Reshaping a minibinder against a PHB depolymerase family esterase

The starting design is a helical minibinder of 66 residues that lays its second helix across a group of loops on the target, an esterase of the PHB depolymerase family from Alphaproteobacteria. Every structure and outcome here comes from computation, and nothing has been measured.

Target sequence: MFFEKYPSAVRAALLASALVAGPASADDQSGCGEEIPCNVDNGEYYIHLPENLDDSSPLGAIFYLHGHRGKAVNAIRNKGFQRMADDLGVAFVAVQGVNGTWSFPTAPRNLRDEPVFFDTVLSDLENRFGIDRDRTMLSGFSSGGFMTWYIACEDSDRFSGYAPIAGAFWEPLPDTCPAENPYLFHVHGTSDTVVPLAGRWLGGGKWKQGDVFESFDVWRRQNGLVEEQSQKLSDGNLECERWAPEEGLFELCLHTGGHSVEAKWIKRAWNELGTIKGWDRKS

Starting binder sequence: MKELSKEELERVIALLKEFDEDFDLENMDAEEIQMLVDKVLNKAIKNGDEEDERIARTFLDNYFPF

Structure prediction before any mutation:
Amino acid sequence: MFFEKYPSAVRAALLASALVAGPASADDQSGCGEEIPCNVDNGEYYIHLPENLDDSSPLGAIFYLHGHRGKAVNAIRNKGFQRMADDLGVAFVAVQGVNGTWSFPTAPRNLRDEPVFFDTVLSDLENRFGIDRDRTMLSGFSSGGFMTWYIACEDSDRFSGYAPIAGAFWEPLPDTCPAENPYLFHVHGTSDTVVPLAGRWLGGGKWKQGDVFESFDVWRRQNGLVEEQSQKLSDGNLECERWAPEEGLFELCLHTGGHSVEAKWIKRAWNELGTIKGWDRKS
Amino acid sequence: MKELSKEELERVIALLKEFDEDFDLENMDAEEIQMLVDKVLNKAIKNGDEEDERIARTFLDNYFPF
Repeated sequence: MFFEKYPSAVRAALLASALVAGPASADDQSGCGEEIPCNVDNGEYYIHLPENLDDSSPLGAIFYLHGHRGKAVNAIRNKGFQRMADDLGVAFVAVQGVNGTWSFPTAPRNLRDEPVFFDTVLSDLENRFGIDRDRTMLSGFSSGGFMTWYIACEDSDRFSGYAPIAGAFWEPLPDTCPAENPYLFHVHGTSDTVVPLAGRWLGGGKWKQGDVFESFDVWRRQNGLVEEQSQKLSDGNLECERWAPEEGLFELCLHTGGHSVEAKWIKRAWNELGTIKGWDRKS
Repeated sequence: MKELSKEELERVIALLKEFDEDFDLENMDAEEIQMLVDKVLNKAIKNGDEEDERIARTFLDNYFPF
């Protein structure tokens, strides 16, 4: 059985108390970024600063939430994400889940107060790197997409916009979201078998990923909108529908592929958000 | 949740290696493995290979640590 072994952490905890190195030096934390994670009270993140920073312009950030049991270090080292950040002139922030997981309201475990953690990271970015808190987008893939949807639902003002990929609500879906409408740009593959558009049972029937179209209906119902009121558009291999209430925007883009994430989809969402918000963009 | 036989596990690993010859169940992240299983499933569905589809779905279901 691939997962029946007790984690080595139980045995390592006894040895670790005898072998604990002192805390990282101030020099290690002052140099945190791509190679060394930046630590906050209840977690860590990595950051890639864009090439050729222009100190005369506000510095925005894209947060990226990895998929199930993913690692932020792999996301920060991804050359496609780095090139996207450089092209956009933004910071790319890879956030680490607790044991590679996200503690959204319907998650199997509750290991961290994620909204508080994201607020802590946002404050640290502002203080340490001069990130403009009003120029931020939360993106996430797979389980990171689940987490992105729940953050947007709980408080859409926490980030300027949201770019979930291949993941939305789990059942039971919220009846309503407490937040005002987000600026949300969802991308999903119609052939995705890991997070199918119709949802999937997990854990032998203990949990269920929700239907993505029903997840969008949460936003539509709050605004008195119906599915047929969408604006339809095509963008390369994406077929999109968007609904634009008086405030906010929510968009569903579908491609024919499977379970994947591409930097170009995150880049597209940032550019759409920037146009709506009237941001200067590096070109 | 059904278990895979040794032969079935060897088959699904072979299918995964068709998409990533360096596949390593012990050292790859669950995130990466899920993306590879998705490719195996889509190929099996496209080809009408019901047995490969069944074993790949069983493998996907067992790889979720909870």

Along that helix, the binder's Glu31 meets the target's Gly67 and Phe141, and its Met35 lies against the target's Phe141 and His259. Binder residues Asp38, Leu41 and Asn42 line the target loop from Ser191 to Thr193. The binder's third helix adds Leu60 and Asp61 at the target's Arg200, and its terminal Phe66 rests on the target's Pro108 and Trp207. Each design is compared with the reference, meaning the best design so far. Swaps are always in the binder.

The first design has aspartate in place of Glu3, a loop residue with no steady hold on the target. With the reference as the baseline, the swap leaves predicted affinity about where it was. The aspartate finds no lasting partner either, so shortening this acid probably matters little. The reference stays.

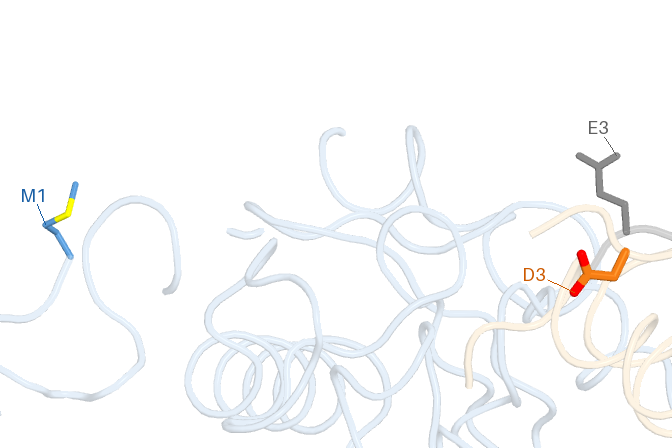
Aspartate in place of binder Glu3 near target Met1, with the old side chain gray, the new one orange and target residues blue. In every panel, a dashed line is a polar contact in that particular model; the text counts only contacts that most of the models share.

The next design has aspartate in place of Glu31 and glutamate in place of Tyr63. Glu31 hydrogen-bonds to the backbone of target Gly67 and His68 and lies against Gly70 and Phe141, while Tyr63, in the third helix, touches target Phe3. With both introduced, predicted affinity rises. The binder shifts, Asp31 keeps the Gly67 bond and the Phe141 contact, and Glu63 forms a salt bridge and a backbone hydrogen bond with target Arg69. Binder Gln34 also bonds to the backbone of target His68, though binder Asp29 loses its salt bridge to target Lys71. A shorter acid may suit the tight loop, and the new charge pair may help, but their shares cannot be separated. Both swaps enter the reference.

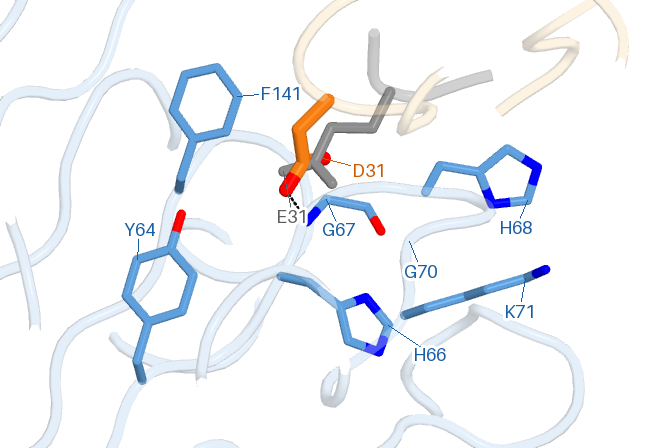
Aspartate in place of binder Glu31, among target Gly67, His68, Gly70 and Phe141.

Histidine in place of Asn42 comes next, together with methionine in place of Phe64. Asn42 hydrogen-bonds to the backbone of target Ser191, and Phe64, in the binder's tail, lies against target His68 and Arg69. This design is predicted to be a far looser binder than the reference. His42 only grazes Ser191, and Met64 keeps His68 but loses Arg69. The missing hydrogen bond, the missing flat ring or both could be responsible, and neither swap is kept.

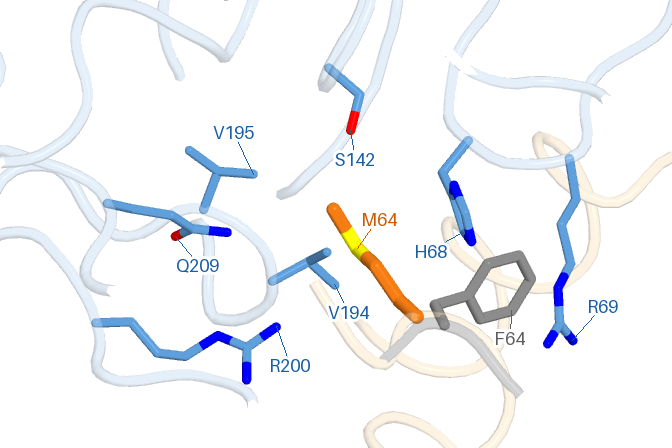
Methionine in place of binder Phe64, with target His68, Arg69, Val194 and Arg200.

Another design has glutamate in place of Asp38. Although it sits near the like-charged target Asp192, this aspartate hydrogen-bonds to the side chain of Thr193 and the backbones of Thr193 and His259, and fits against Gly258. In the presence of glutamate, predicted binding appears sharply diminished. No reliable pose emerges, so there are no new contacts to read. The charge is unchanged, which suggests that one extra methylene carries the carboxylate past its partners. Asp38 stays.

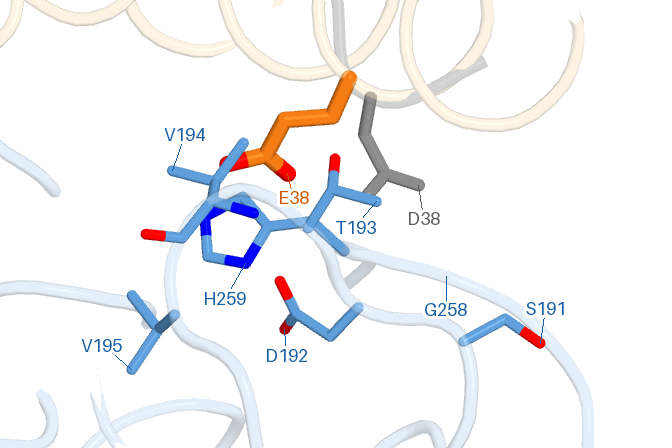
Glutamate in place of binder Asp38, laid onto the earlier design's pose, with target Asp192, Thr193, Gly258 and His259.

The following design has glycine in place of Ala30, which touches target Arg69 from the start of the second helix. The glycine variant gains predicted affinity. Gly30 makes a backbone-to-backbone hydrogen bond with Arg69, and neighboring binder Asp29 now touches target Gly70 and bonds to the backbone of Lys71. Glycine usually costs a helix some stability, but here losing the methyl group seems to let the two backbones draw closer. This design becomes the reference.

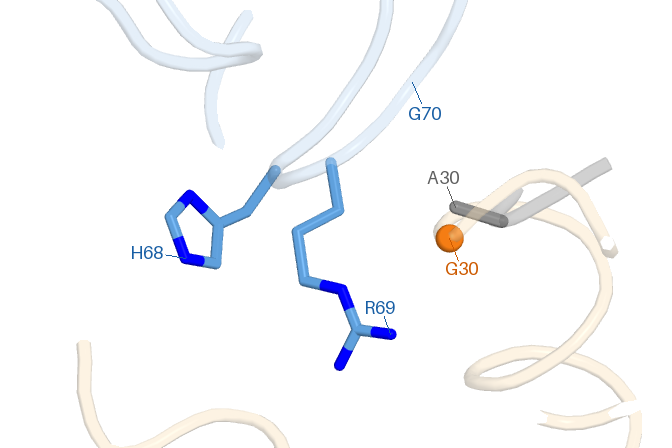
Glycine in place of binder Ala30, beside target His68, Arg69 and Gly70.

Next are proline in place of Asp29 and glutamine in place of Leu41. Asp29, in the loop before the second helix, touches target Gly70 and hydrogen-bonds to Asn74 and the Lys71 backbone, while Leu41 rests on target Thr193. On predicted affinity, the double mutant looks like a wash. Pro29 gives up those bonds and simply leans on Lys71, whereas Gln41 adds a hydrogen bond to Thr193. The changes may offset each other, or both may be minor. The reference is unchanged.

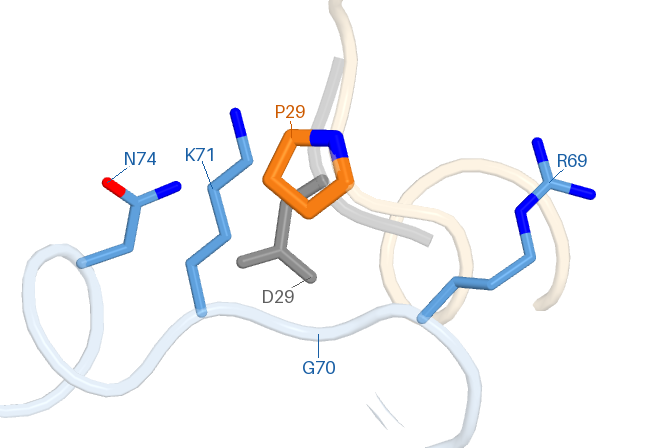
Proline in place of binder Asp29, with target Arg69, Gly70, Lys71 and Asn74.

Valine in place of Leu41 then alters that contact with target Thr193 on its own. Against the reference, the swap keeps predicted affinity near baseline. Valine still reaches Thr193, so a modest side chain appears sufficient here. Leu41 is retained.

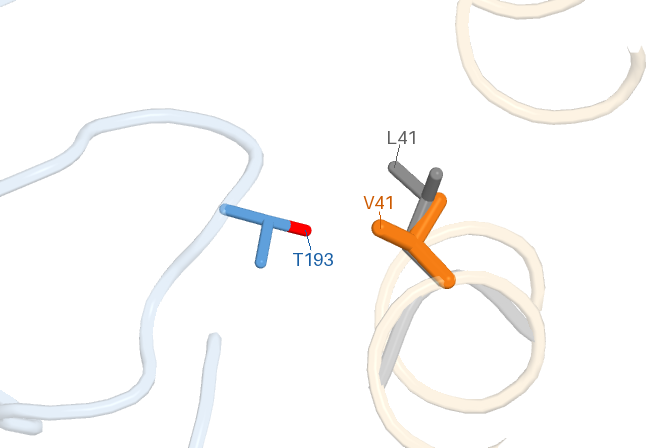
Valine in place of binder Leu41, next to target Thr193.

A further design has leucine in place of Asp29, the partner of target Gly70, Lys71 and Asn74. With leucine introduced, predicted affinity falls. Leu29 touches Lys71 and Asn74 without hydrogen-bonding, and binder Gln34 and Met35 lose their contacts with target His68 and Ser260, respectively. Lost bonds may not be the whole story, since the proline design also lacks them. A large, oily side chain may simply suit this polar spot poorly. The swap is dropped.

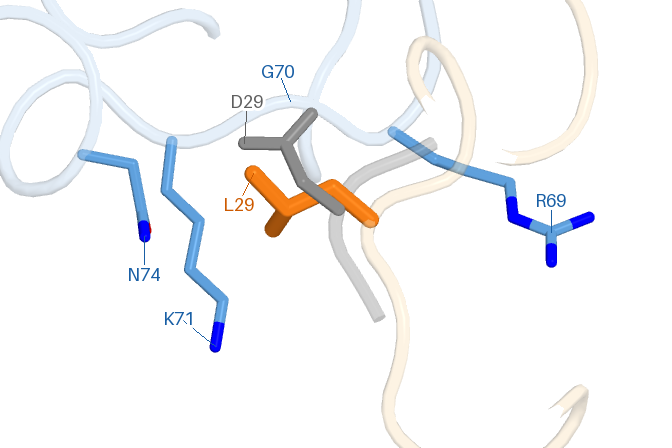
Leucine in place of binder Asp29, with target Gly70, Lys71 and Asn74.

The next pairing is tyrosine in place of Asp31 and leucine in place of Asp38. Asp31 meets target Gly67 and Phe141, and Asp38 bonds to target Thr193 and His259. The resulting design is predicted to bind far more loosely than the reference. The pose moves: Tyr31 lies against target Phe141, Ser260 and Val261 and bonds to the Val261 backbone, Leu38 touches only target Val194, and binder Met35 leaves Phe141 and His259. Leucine cannot supply the aspartate's hydrogen bonds, a likely cost, though the bulky tyrosine may share the blame. Both aspartates remain.

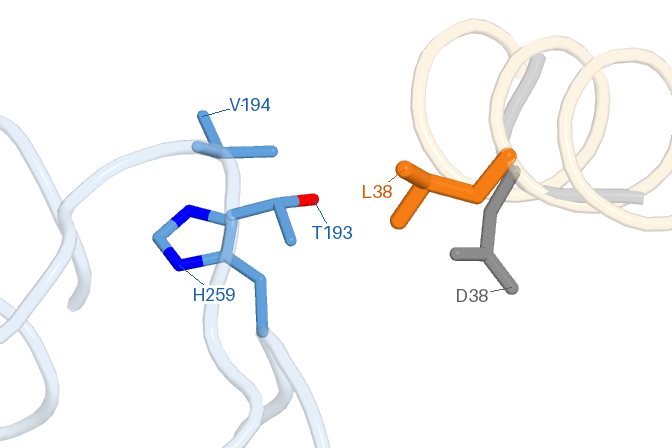
Leucine in place of binder Asp38, with the old binder laid onto the new pose and target Thr193, Val194 and His259 drawn.

Tyrosine in place of Leu25 follows, along with glutamate in place of Asp29. Leu25, a loop residue, only brushes target Arg69, while Asp29 bonds to target Lys71 and Asn74. In the presence of both swaps, predicted binding appears essentially unaffected. Tyr25 reaches target Phe3 and hydrogen-bonds to Arg69, and Glu29 preserves the aspartate's bonds. However, binder Asp31 slips off target Phe141 and binder Gln34 loses its bond to target His68, so gains at the rim may be offset nearer the center. The reference stands.

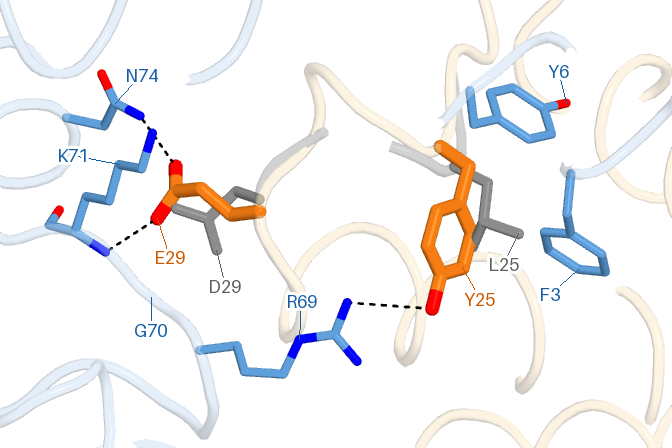
Tyrosine and glutamate in place of binder Leu25 and Asp29, with the old binder laid onto the new pose and target Phe3, Arg69, Lys71 and Asn74 drawn.

Another design has tryptophan in place of Ile33, a second-helix residue that just grazes target Arg69. The tryptophan variant loses predicted affinity. Trp33 finds no stable target partner, and binder Gln34 and Met35 lose their packing against target Val194 and His259, respectively. The effect looks indirect, perhaps because the large ring disturbs how the helix sits. Ile33 stays.

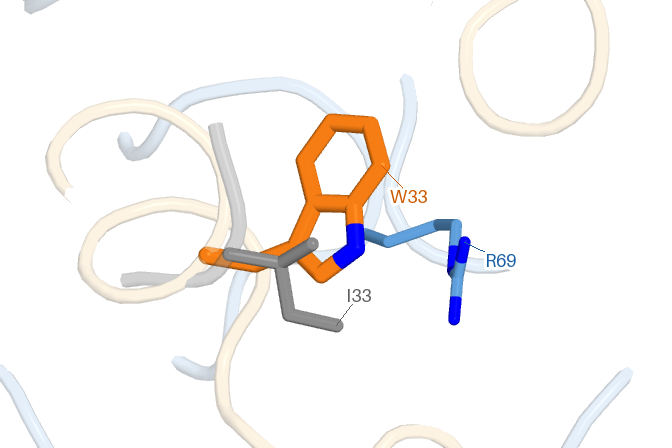
Tryptophan in place of binder Ile33, near target Arg69.

Proline in place of Asp38 again changes the residue that bonds to target Thr193 and His259. By prediction, this mutant looks like a big step backward. It cannot be placed on the target with any confidence. Proline lacks the carboxylate and tends to kink a helix, and either could matter. The reference keeps its aspartate.

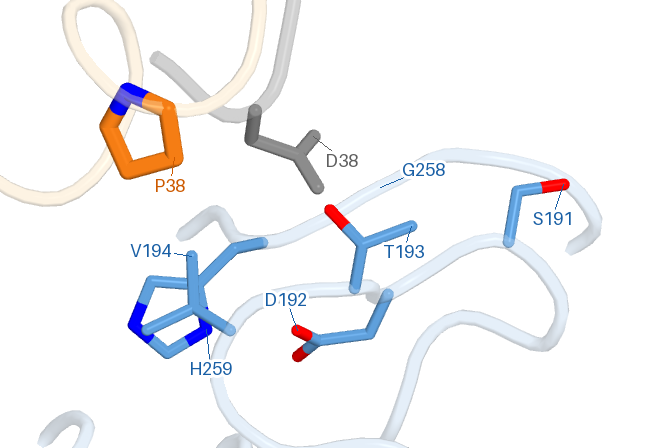
Proline in place of binder Asp38, with target Asp192, Thr193, Gly258 and His259.

The next design has tyrosine in place of Ile33 and phenylalanine in place of Leu41, positions that skim target Arg69 and rest on target Thr193, respectively. Compared with the reference, the pair greatly lowers predicted affinity. Each ring keeps the old contact, but the pose shifts, binder Met35 leaves target His259, and binder Glu63 loses its backbone bond to target Arg69. Aromatic bulk at 33 may be unwelcome, as the tryptophan suggests, although Phe41 could contribute too. Neither is carried forward.

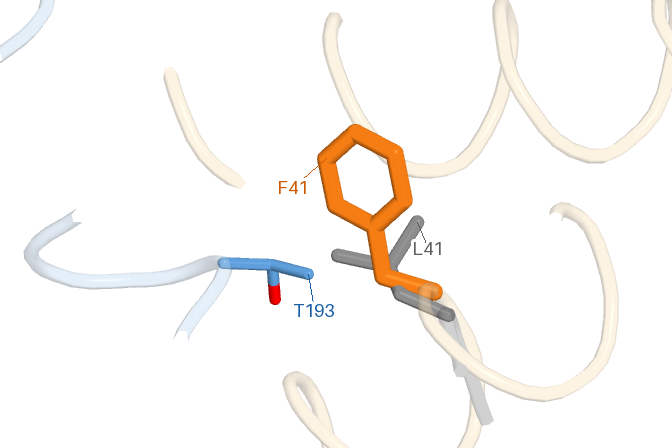
Phenylalanine in place of binder Leu41, next to target Thr193.

Alanine in place of Pro65 changes a tail residue whose backbone hydrogen-bonds to that of target Gly203. With alanine introduced, predicted affinity holds about steady. Ala65 makes a backbone hydrogen bond with target His68 instead, and binder Phe66 loses touch with target Arg109. The tail seems able to trade one contact for another, and Pro65 is retained.

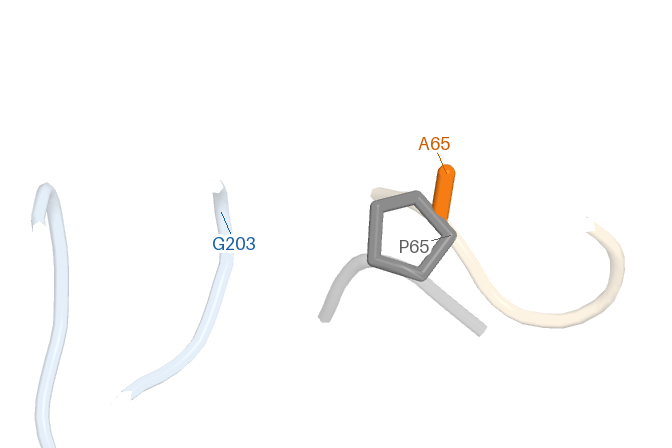
Alanine in place of binder Pro65, near target Gly203.

The best design overall has glycine in place of Ala30, aspartate in place of Glu31 and glutamate in place of Tyr63. It is predicted to bind more tightly than the starting design, and its interface is modelled with confidence.

Final binder sequence: MKELSKEELERVIALLKEFDEDFDLENMDGDEIQMLVDKVLNKAIKNGDEEDERIARTFLDNEFPF

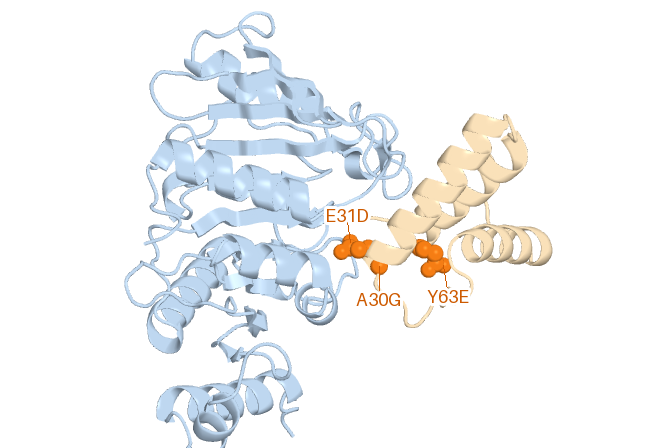
The final complex, with the target pale blue, the binder pale orange and the side chains that differ from the start as orange spheres.

Against this target, the predictions favor a second helix that sits close and hydrogen-bonds to exposed loop backbone. Aspartate at binder position 38, facing target Thr193 and His259, is the clearest preference, since every design replacing it fares far worse, even with glutamate. Glycine at 30 is favored against target Arg69. Aspartate at 31, beside target Gly67, and glutamate at 63, paired with Arg69, are favored together. Binder Met35 supplies nonpolar contact with target Phe141 and His259, though it is never swapped, and Asn42 and Phe64 are worth keeping on the evidence of their joint replacement.

There appears to be latitude at binder positions 3 and 65, for valine or glutamine at 41, and, within paired swaps, for tyrosine at 25 and proline or glutamate at 29. The predictions discourage leucine at 29, large rings at 33, and added bulk that moves the second helix off the target's loops.